# Side-chain substitutions in a minibinder against a putative HD phosphohydrolase

The target is a putative HD phosphohydrolase family protein, possibly a single domain of it.

Target sequence: MRQMLAALATRGVLTPALALAVWGHDLVYDPRAADNEARSAEVFGAWLAAQGADPALREQVTALILATRHTDPPHTCEEALLVDADLSILGASTSAFDAYDRAIRQEYAHVPWPLYREGRRRVLEGFLERGILYHTPEFALLDVPARLNLRRALQKLH

Starting binder: MRSEIFEKFQDRFLEELEEFFEDLSNSSDDEDQELLRILKRIFRKHFKGNPRLEKILEKFEDR

Co-folded model of the target and the binder:
Amino acid sequence: MRQMLAALATRGVLTPALALAVWGHDLVYDPRAADNEARSAEVFGAWLAAQGADPALREQVTALILATRHTDPPHTCEEALLVDADLSILGASTSAFDAYDRAIRQEYAHVPWPLYREGRRRVLEGFLERGILYHTPEFALLDVPARLNLRRALQKLH
Amino acid sequence: MRSEIFEKFQDRFLEELEEFFEDLSNSSDDEDQELLRILKRIFRKHFKGNPRLEKILEKFEDR
């Protein structure tokens, strides 16, 4: 959450809709469900309505939360910014990325190393195989640092 | 049932918001202080009349 908000704010692109969508994206109601983003968009949208939020803002926010499924390419500039901000940790400093990578292992501490290693390897290779990692010019400078971080993380899995 | 869902959601949202504001408020980074200011402005504008949110905003007013 802080990484996404800071990434958007420092680039001068943090809007009310994006800020609220980051919260809606990070609020976990059922982390094991396959439709978490749809559930989050529904509950957060209903809550915004109950608070009297402008209907246009509510519609923007729910569309942005759904964009974090990563099942379709982003359709709007705000969606592309949110998707890129979601991946901004990959292009962080060496120390920030390594802390993030350790936190992932800790979250999956119950998974035996051979299974974790294989699954994590597929995820990291999936990012490196993309022709485009970041969709927006605002995040384009993260591409090289992100690929260096990803390659370093892959080396540790050997 | 709907009231319980909104109550639980609001509790989590406001708790995370307050923790995040606390973290930003304690930071010596100028960018974190600017982020705090931006977020306070957004929440004041769009959530007027939520007394729990207003208490959080008041806690961090002295920045």

Every structure here, and every gain, loss or lack of change, is a computational estimate and not a measurement.

## Helix 1 beside the target's Trp23 and Leu27

Trial 1 changed binder Leu17, which lay against target Trp23, to Asn. Computed binding went down, and the binder could not be placed reliably. A small polar amide is probably a poor substitute for leucine beside an indole ring.

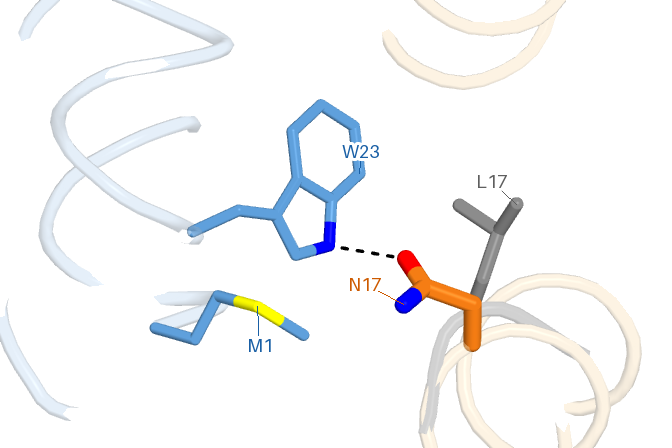
Leu17 to Asn near target Met1 and Trp23, with the old side chain gray, the new one orange and target residues blue. Throughout, dashed lines are the polar contacts of just the one model drawn; the discussion ignores those that don't recur across predictions.

Trial 2 combined binder Phe9 to Tyr, Arg12 to Tyr, Leu17 to Phe and Phe43 to Tyr. Phe9 had touched target Leu27, Val43, Phe44 and Trp47; Arg12 had touched Leu27; Leu17, Trp23; and Phe43, Leu20 and Trp23. The variant was predicted to bind worse and had no dependable pose. Extra bulk or buried hydroxyls may have been responsible, but no substitution could be singled out.

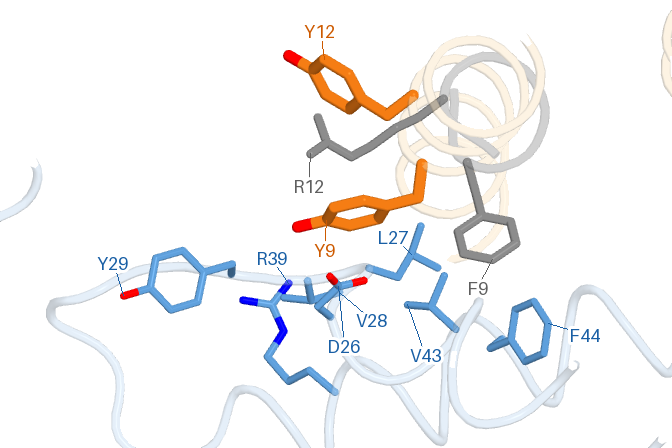
Phe9 to Tyr and Arg12 to Tyr, with target residues including Leu27, Val43 and Phe44.

Trial 3 took binder Phe9 to Val, removing the ring that met target Leu27, Val43, Phe44 and Trp47. Computed binding stayed about level. Val9 reached only Val43, while binder Arg12 gained a hydrogen bond to the backbone of target Asp26, perhaps offsetting the lost packing. The starting design remained the best design so far.

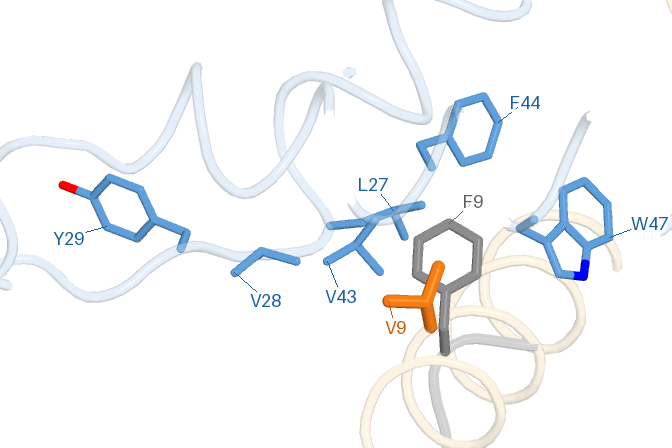
Phe9 to Val beside target Leu27, Val43, Phe44 and Trp47.

## The rim and the hydrophobic center

In trial 4, binder Ile38, which only grazed target Leu14, became Gln. The two designs were comparable by the score, and Ile38 stayed. Gln38 brushed target Ala9 and Leu14, suggesting a peripheral position that tolerates a polar group.

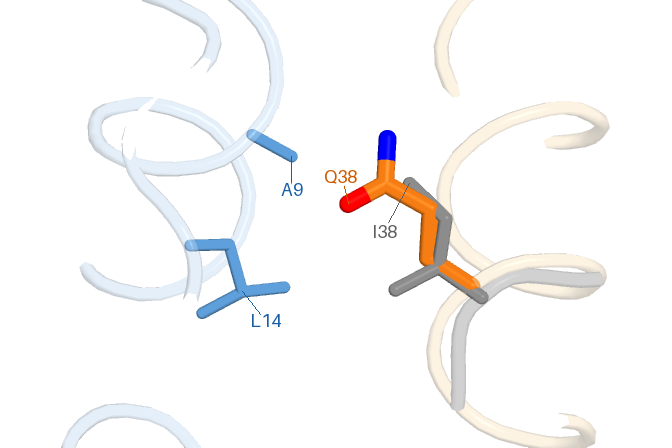
Ile38 to Gln near target Ala9 and Leu14.

Trial 5 lengthened binder Asn50, a loop residue hydrogen-bonded to target Gln51, to Gln. Predicted affinity hardly moved, so the substitution was left behind. The longer amide made the same bond, which likely explains the tie, and binder His46 picked up target Pro16.

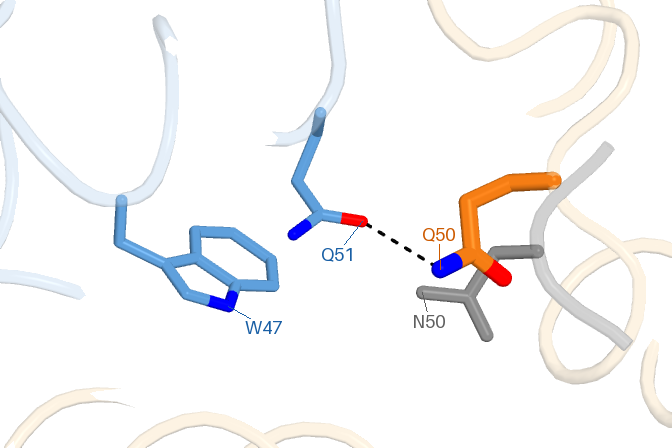
Asn50 to Gln with target Trp47 and Gln51.

Trial 6 changed binder Phe13, seated among target Trp23, Leu27, Phe44 and Trp47, to Leu. This was predicted to bind better and became the best design so far. Leu13 kept those partners and added a hydrogen bond from its backbone to Trp23. Binder Leu14 now reached target Trp23 as Phe20 let go of it, while binder Glu16 met target Met1 and His46 met target Pro16. The smaller side chain may have let the helix settle more snugly.

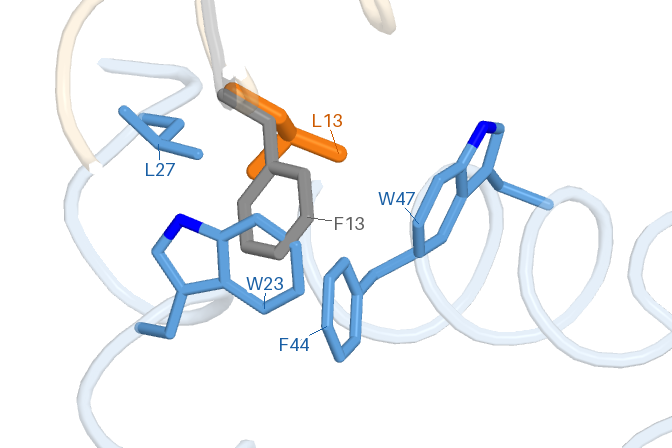
Phe13 to Leu among target Trp23, Leu27, Phe44 and Trp47.

Trial 7 substituted Asn for binder Gly49, a loop residue without a persistent target contact. Computed binding was essentially unchanged, and Gly49 was retained. Asn49 only skimmed target Gln51, apparently too lightly to matter.

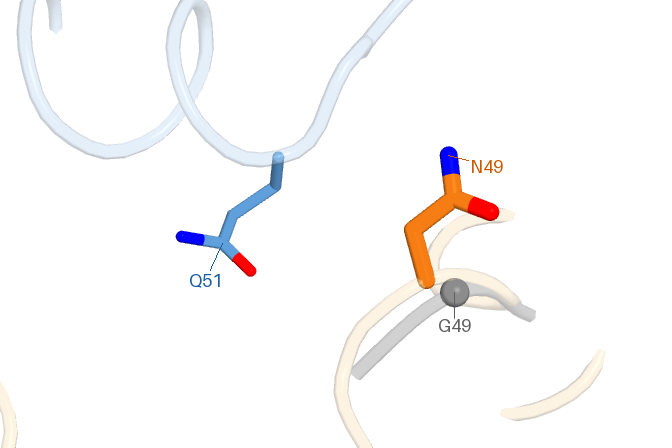
Gly49 to Asn near target Gln51.

In trial 8, binder Leu39, which rested on target Leu5, became Lys. The result was far inferior by the score, with no trustworthy placement of the binder. A charge at this hydrophobic spot would probably have to shed water without finding a partner.

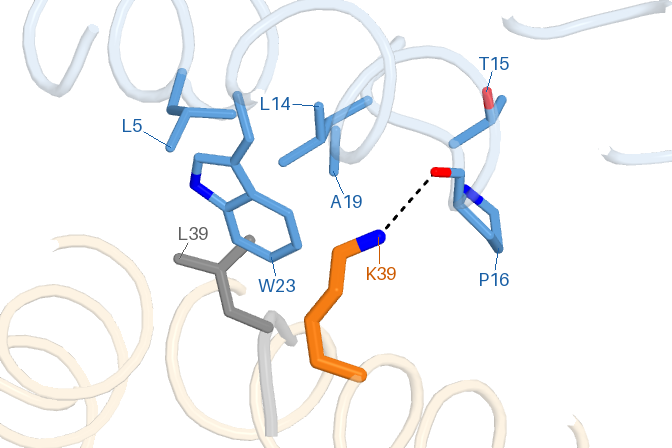
Leu39 to Lys with target Leu5, Pro16, Ala19 and Trp23.

## The Trp47 patch and the face of helix 2

Trial 9 tried binder Phe9 to Val again, now alongside Leu13. The ring had still been contacting target Leu27, Val43, Phe44 and Trp47. Computed binding went up, and Val9 was carried forward. It touched Leu27, Val43 and Trp47, while binder Arg12 gained packing against target Leu27 and a hydrogen bond to the Asp26 backbone. In trial 3 valine had reached only Val43, so shrinking position 13, a helical turn away, plausibly let it sit closer.

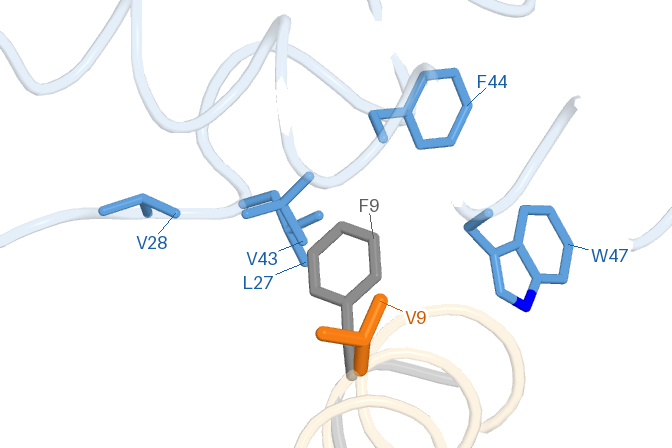
Phe9 to Val with target Leu27, Val43, Phe44 and Trp47.

Trial 10 changed binder Phe47 to Met, at a loop position touching target Leu20, Trp23, Trp47, Leu48 and Gln51. The substitution was expected to enhance affinity and joined the best design so far. Met47 kept these contacts except Trp23. A flexible chain may have fitted the pocket better than a rigid ring, though the contacts alone did not explain the gain.

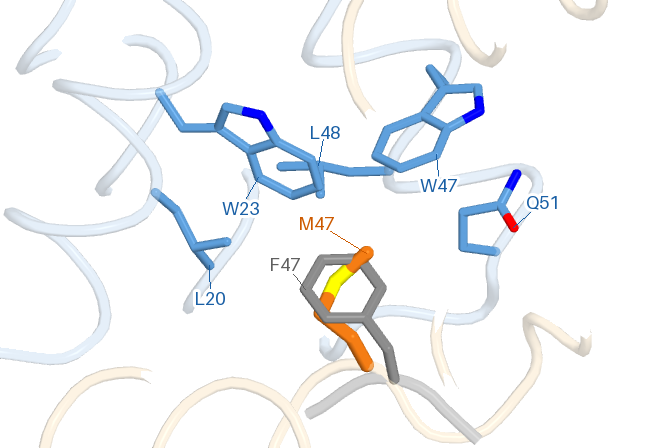
Phe47 to Met among target Leu20, Trp23, Trp47, Leu48 and Gln51.

Trial 11 took binder Ile38, in light contact with target Ala9 and Leu14, to Phe. Computed binding fell sharply. Phe38 pressed against target Leu14 and Thr15, and binder Met47 reached target Trp23. However, binder Leu14, Leu35 and His46 lost target Trp23, Ala6 and Pro16, respectively. Since Gln had been tolerated here, the bulky ring may have levered the binder out of position.

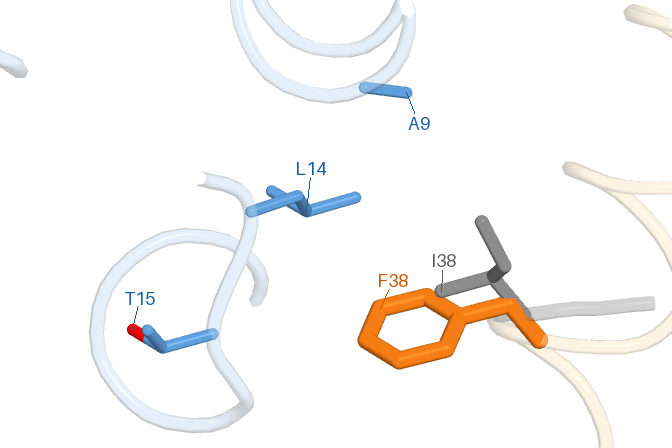
Ile38 to Phe beside target Ala9, Leu14 and Thr15.

In trial 12, binder His46, lying against target Pro16 and Leu57, became Thr. Predicted binding was much the same, and His46 stayed. Thr46 held only Leu57, and binder Glu31, Leu35 and Met47 lost target Thr10, Ala6 and Leu20, respectively. Those contacts seemed dispensable.

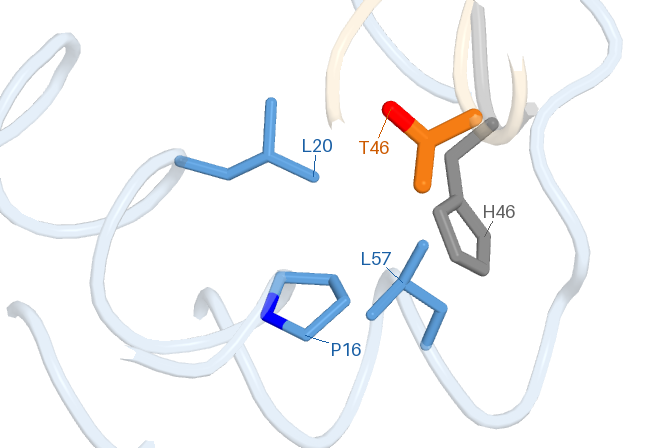
His46 to Thr with target Pro16, Leu20 and Leu57.

Trial 13 repeated binder Leu17 to Asn, with the leucine still against target Trp23. The variant was predicted to bind much worse, and its position on the target was again uncertain. Seeing this in both backgrounds suggested that Trp23 needs a nonpolar neighbor here.

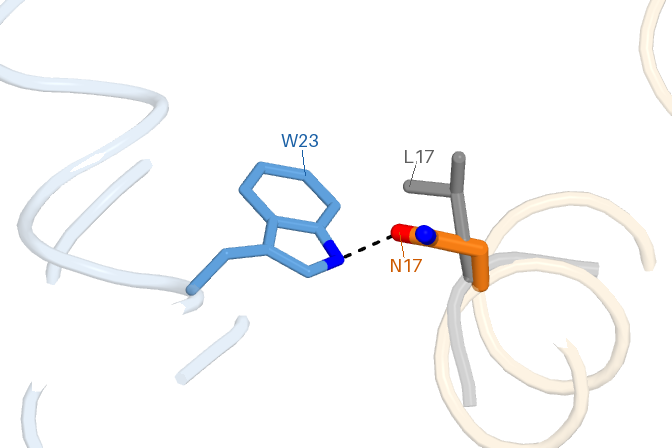
Leu17 to Asn next to target Trp23.

Trial 14 swapped binder Phe43, which touched target Leu20 and Trp23, for Ile. The score was nearly unchanged, and the substitution was not adopted. Ile43 made no lasting target contact, and binder Leu14, Glu31 and Leu35 lost target Trp23, Thr10 and Ala6, respectively. In possible compensation, binder Met47 reached target Trp23 and binder Lys48 formed a backbone-to-backbone hydrogen bond with target Gln51.

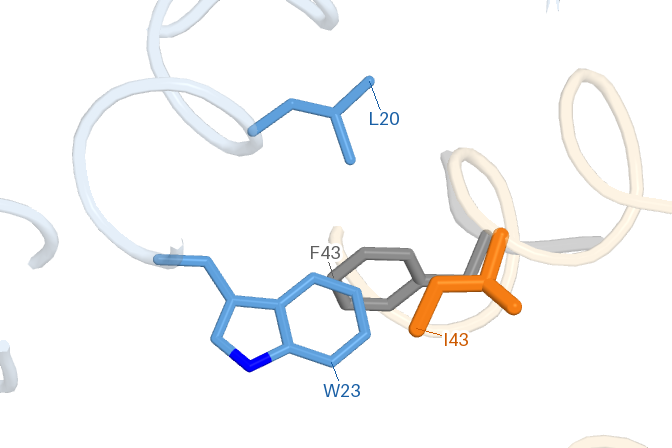
Phe43 to Ile beside target Leu20 and Trp23.

## Across the interface, from target Arg2 to Gln51

Trial 15 combined binder Phe6 to Ile, Gln10 to Met, Arg12 to Trp and Leu24 to Glu. On the target, Phe6 had covered Ala46, Trp47 and Ala50, Gln10 had touched Trp47, and Leu24 had grazed Arg2. Arg12 had lain on target Leu27 and hydrogen-bonded to the Asp26 and Leu27 backbone. The set was expected to reduce affinity greatly, and no reliable complex emerged. Losing the arginine's bonds or the Phe6 ring could have contributed, but neither was tested alone.

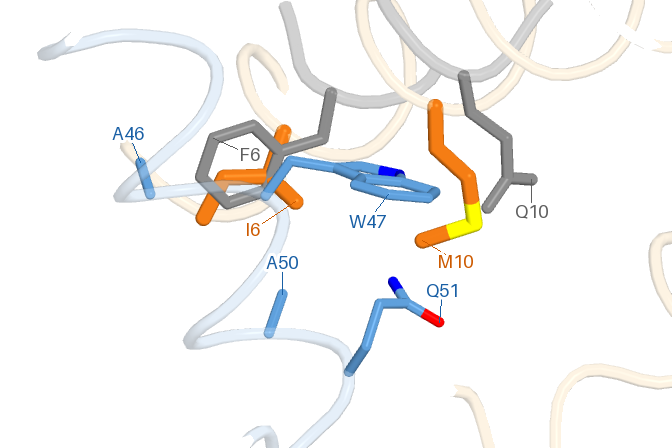
Gln10 to Met and Phe6 to Ile with target Ala46, Trp47, Ala50 and Gln51.

Trial 16 made binder Val9 to His, Phe20 to Ile, Leu39 to Phe and Asn50 to Leu. Val9 had touched target Leu27, Val43 and Trp47; Phe20, target Met1, Arg2 and Leu5; and Leu39, target Leu5. Asn50 had hydrogen-bonded to target Gln51. Computed binding went down steeply. His9 left Val43 and Trp47, touching target Leu27 and Val28 and bonding to the Leu27 backbone. Ile20 kept only Met1, Phe39 stayed on Leu5, and Leu50 traded its hydrogen bond for contact with target Trp47. Several losses may have added up.

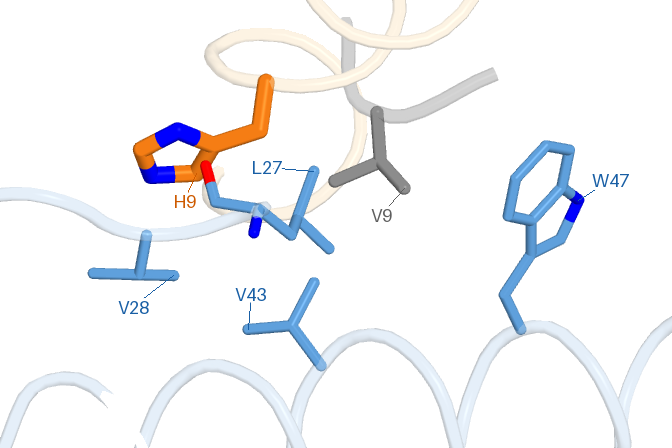
Val9 to His with target Leu27, Val28, Val43 and Trp47.

Trial 17 changed binder Phe20 to Tyr, Asp32 to Tyr, Ile38 to Met and Ile42 to Val. On the target, Phe20 had contacted Met1, Arg2 and Leu5, Asp32 had formed a salt bridge with Arg2, Ile38 had skimmed Ala9 and Leu14, and Ile42 had touched Pro16. This design was markedly inferior by the score. Tyr20 and Val42 kept their partners and Met38 settled on target Leu14, but Tyr32 had no stable contact, and binder Leu35 slid from target Leu5 and Ala6 to Ala9. The missing salt bridge was a plausible, unproven cause.

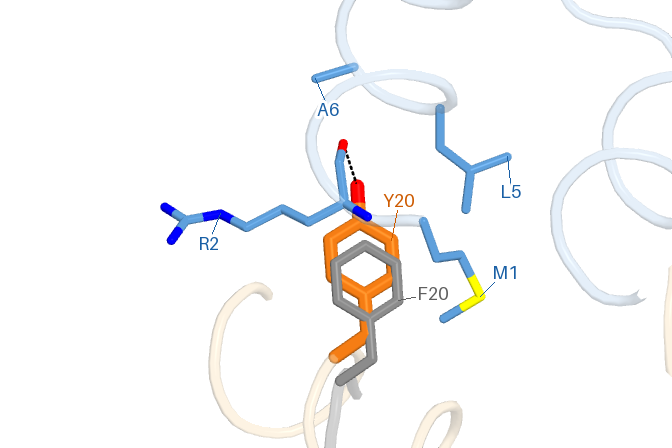
Phe20 to Tyr with target Met1, Arg2, Leu5 and Ala6.

Trial 18 combined binder Gln10 to Thr, Asp23 to Glu, Phe43 to Ile and Met47 to Leu. Gln10 had touched target Trp47, and Asp23 had scarcely reached target Arg2. Phe43 had met target Leu20 and Trp23, and Met47 target Leu20, Trp47, Leu48 and Gln51. The combination was predicted to bind better and was kept. Thr10 hydrogen-bonded to Trp47, the longer Glu23 formed a salt bridge with Arg2, Leu47 lay against Trp23 and Gln51, and Ile43 again lacked a steady contact. The new polar interactions may have helped, but only Phe43 to Ile had been tried alone, with a neutral result.

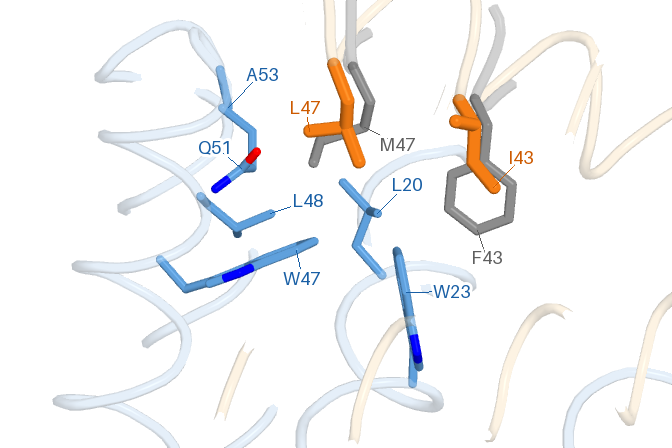
Met47 to Leu and Phe43 to Ile with target Leu20, Trp23, Trp47 and Gln51.

## What the target wants from a binder

The best design overall came from trial 18 and carried Val9, Thr10, Leu13, Glu23, Ile43 and Leu47. It was predicted to bind far better than the start, with a confidently modelled interface.

Final binder: MRSEIFEKVTDRLLEELEEFFEELSNSSDDEDQELLRILKRIIRKHLKGNPRLEKILEKFEDR

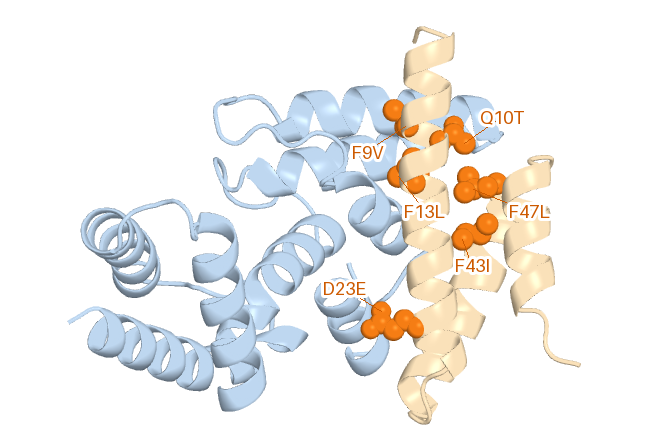
The whole final complex, with the target pale blue, the binder pale orange and side chains that differ from the start as orange spheres.

The predictions favor moderately sized nonpolar side chains against the target's Trp23, Leu27, Phe44 and Trp47: binder Leu13, Val9 in its company, Leu17, and Met or possibly Leu at 47. Binder Leu39 supplied a hydrophobic partner for target Leu5. The rings of binder Phe6 and Phe20 remained on the flanks, though neither was tested alone.

Around this core, the favored design placed acidic binder Glu23 and Asp32 by target Arg2. It also hydrogen-bonded binder Arg12 to the target's Asp26 and Leu27 backbone, Thr10 to target Trp47, and Asn50 to target Gln51. Their individual contributions were not isolated. Binder positions 43, 46, 49 and 50 tolerated the single substitutions tried.

The predictions argue against Asn at binder position 17, Lys at 39 and a bulky ring at 38. They also favor retesting a neutral substitution once its neighbors have changed.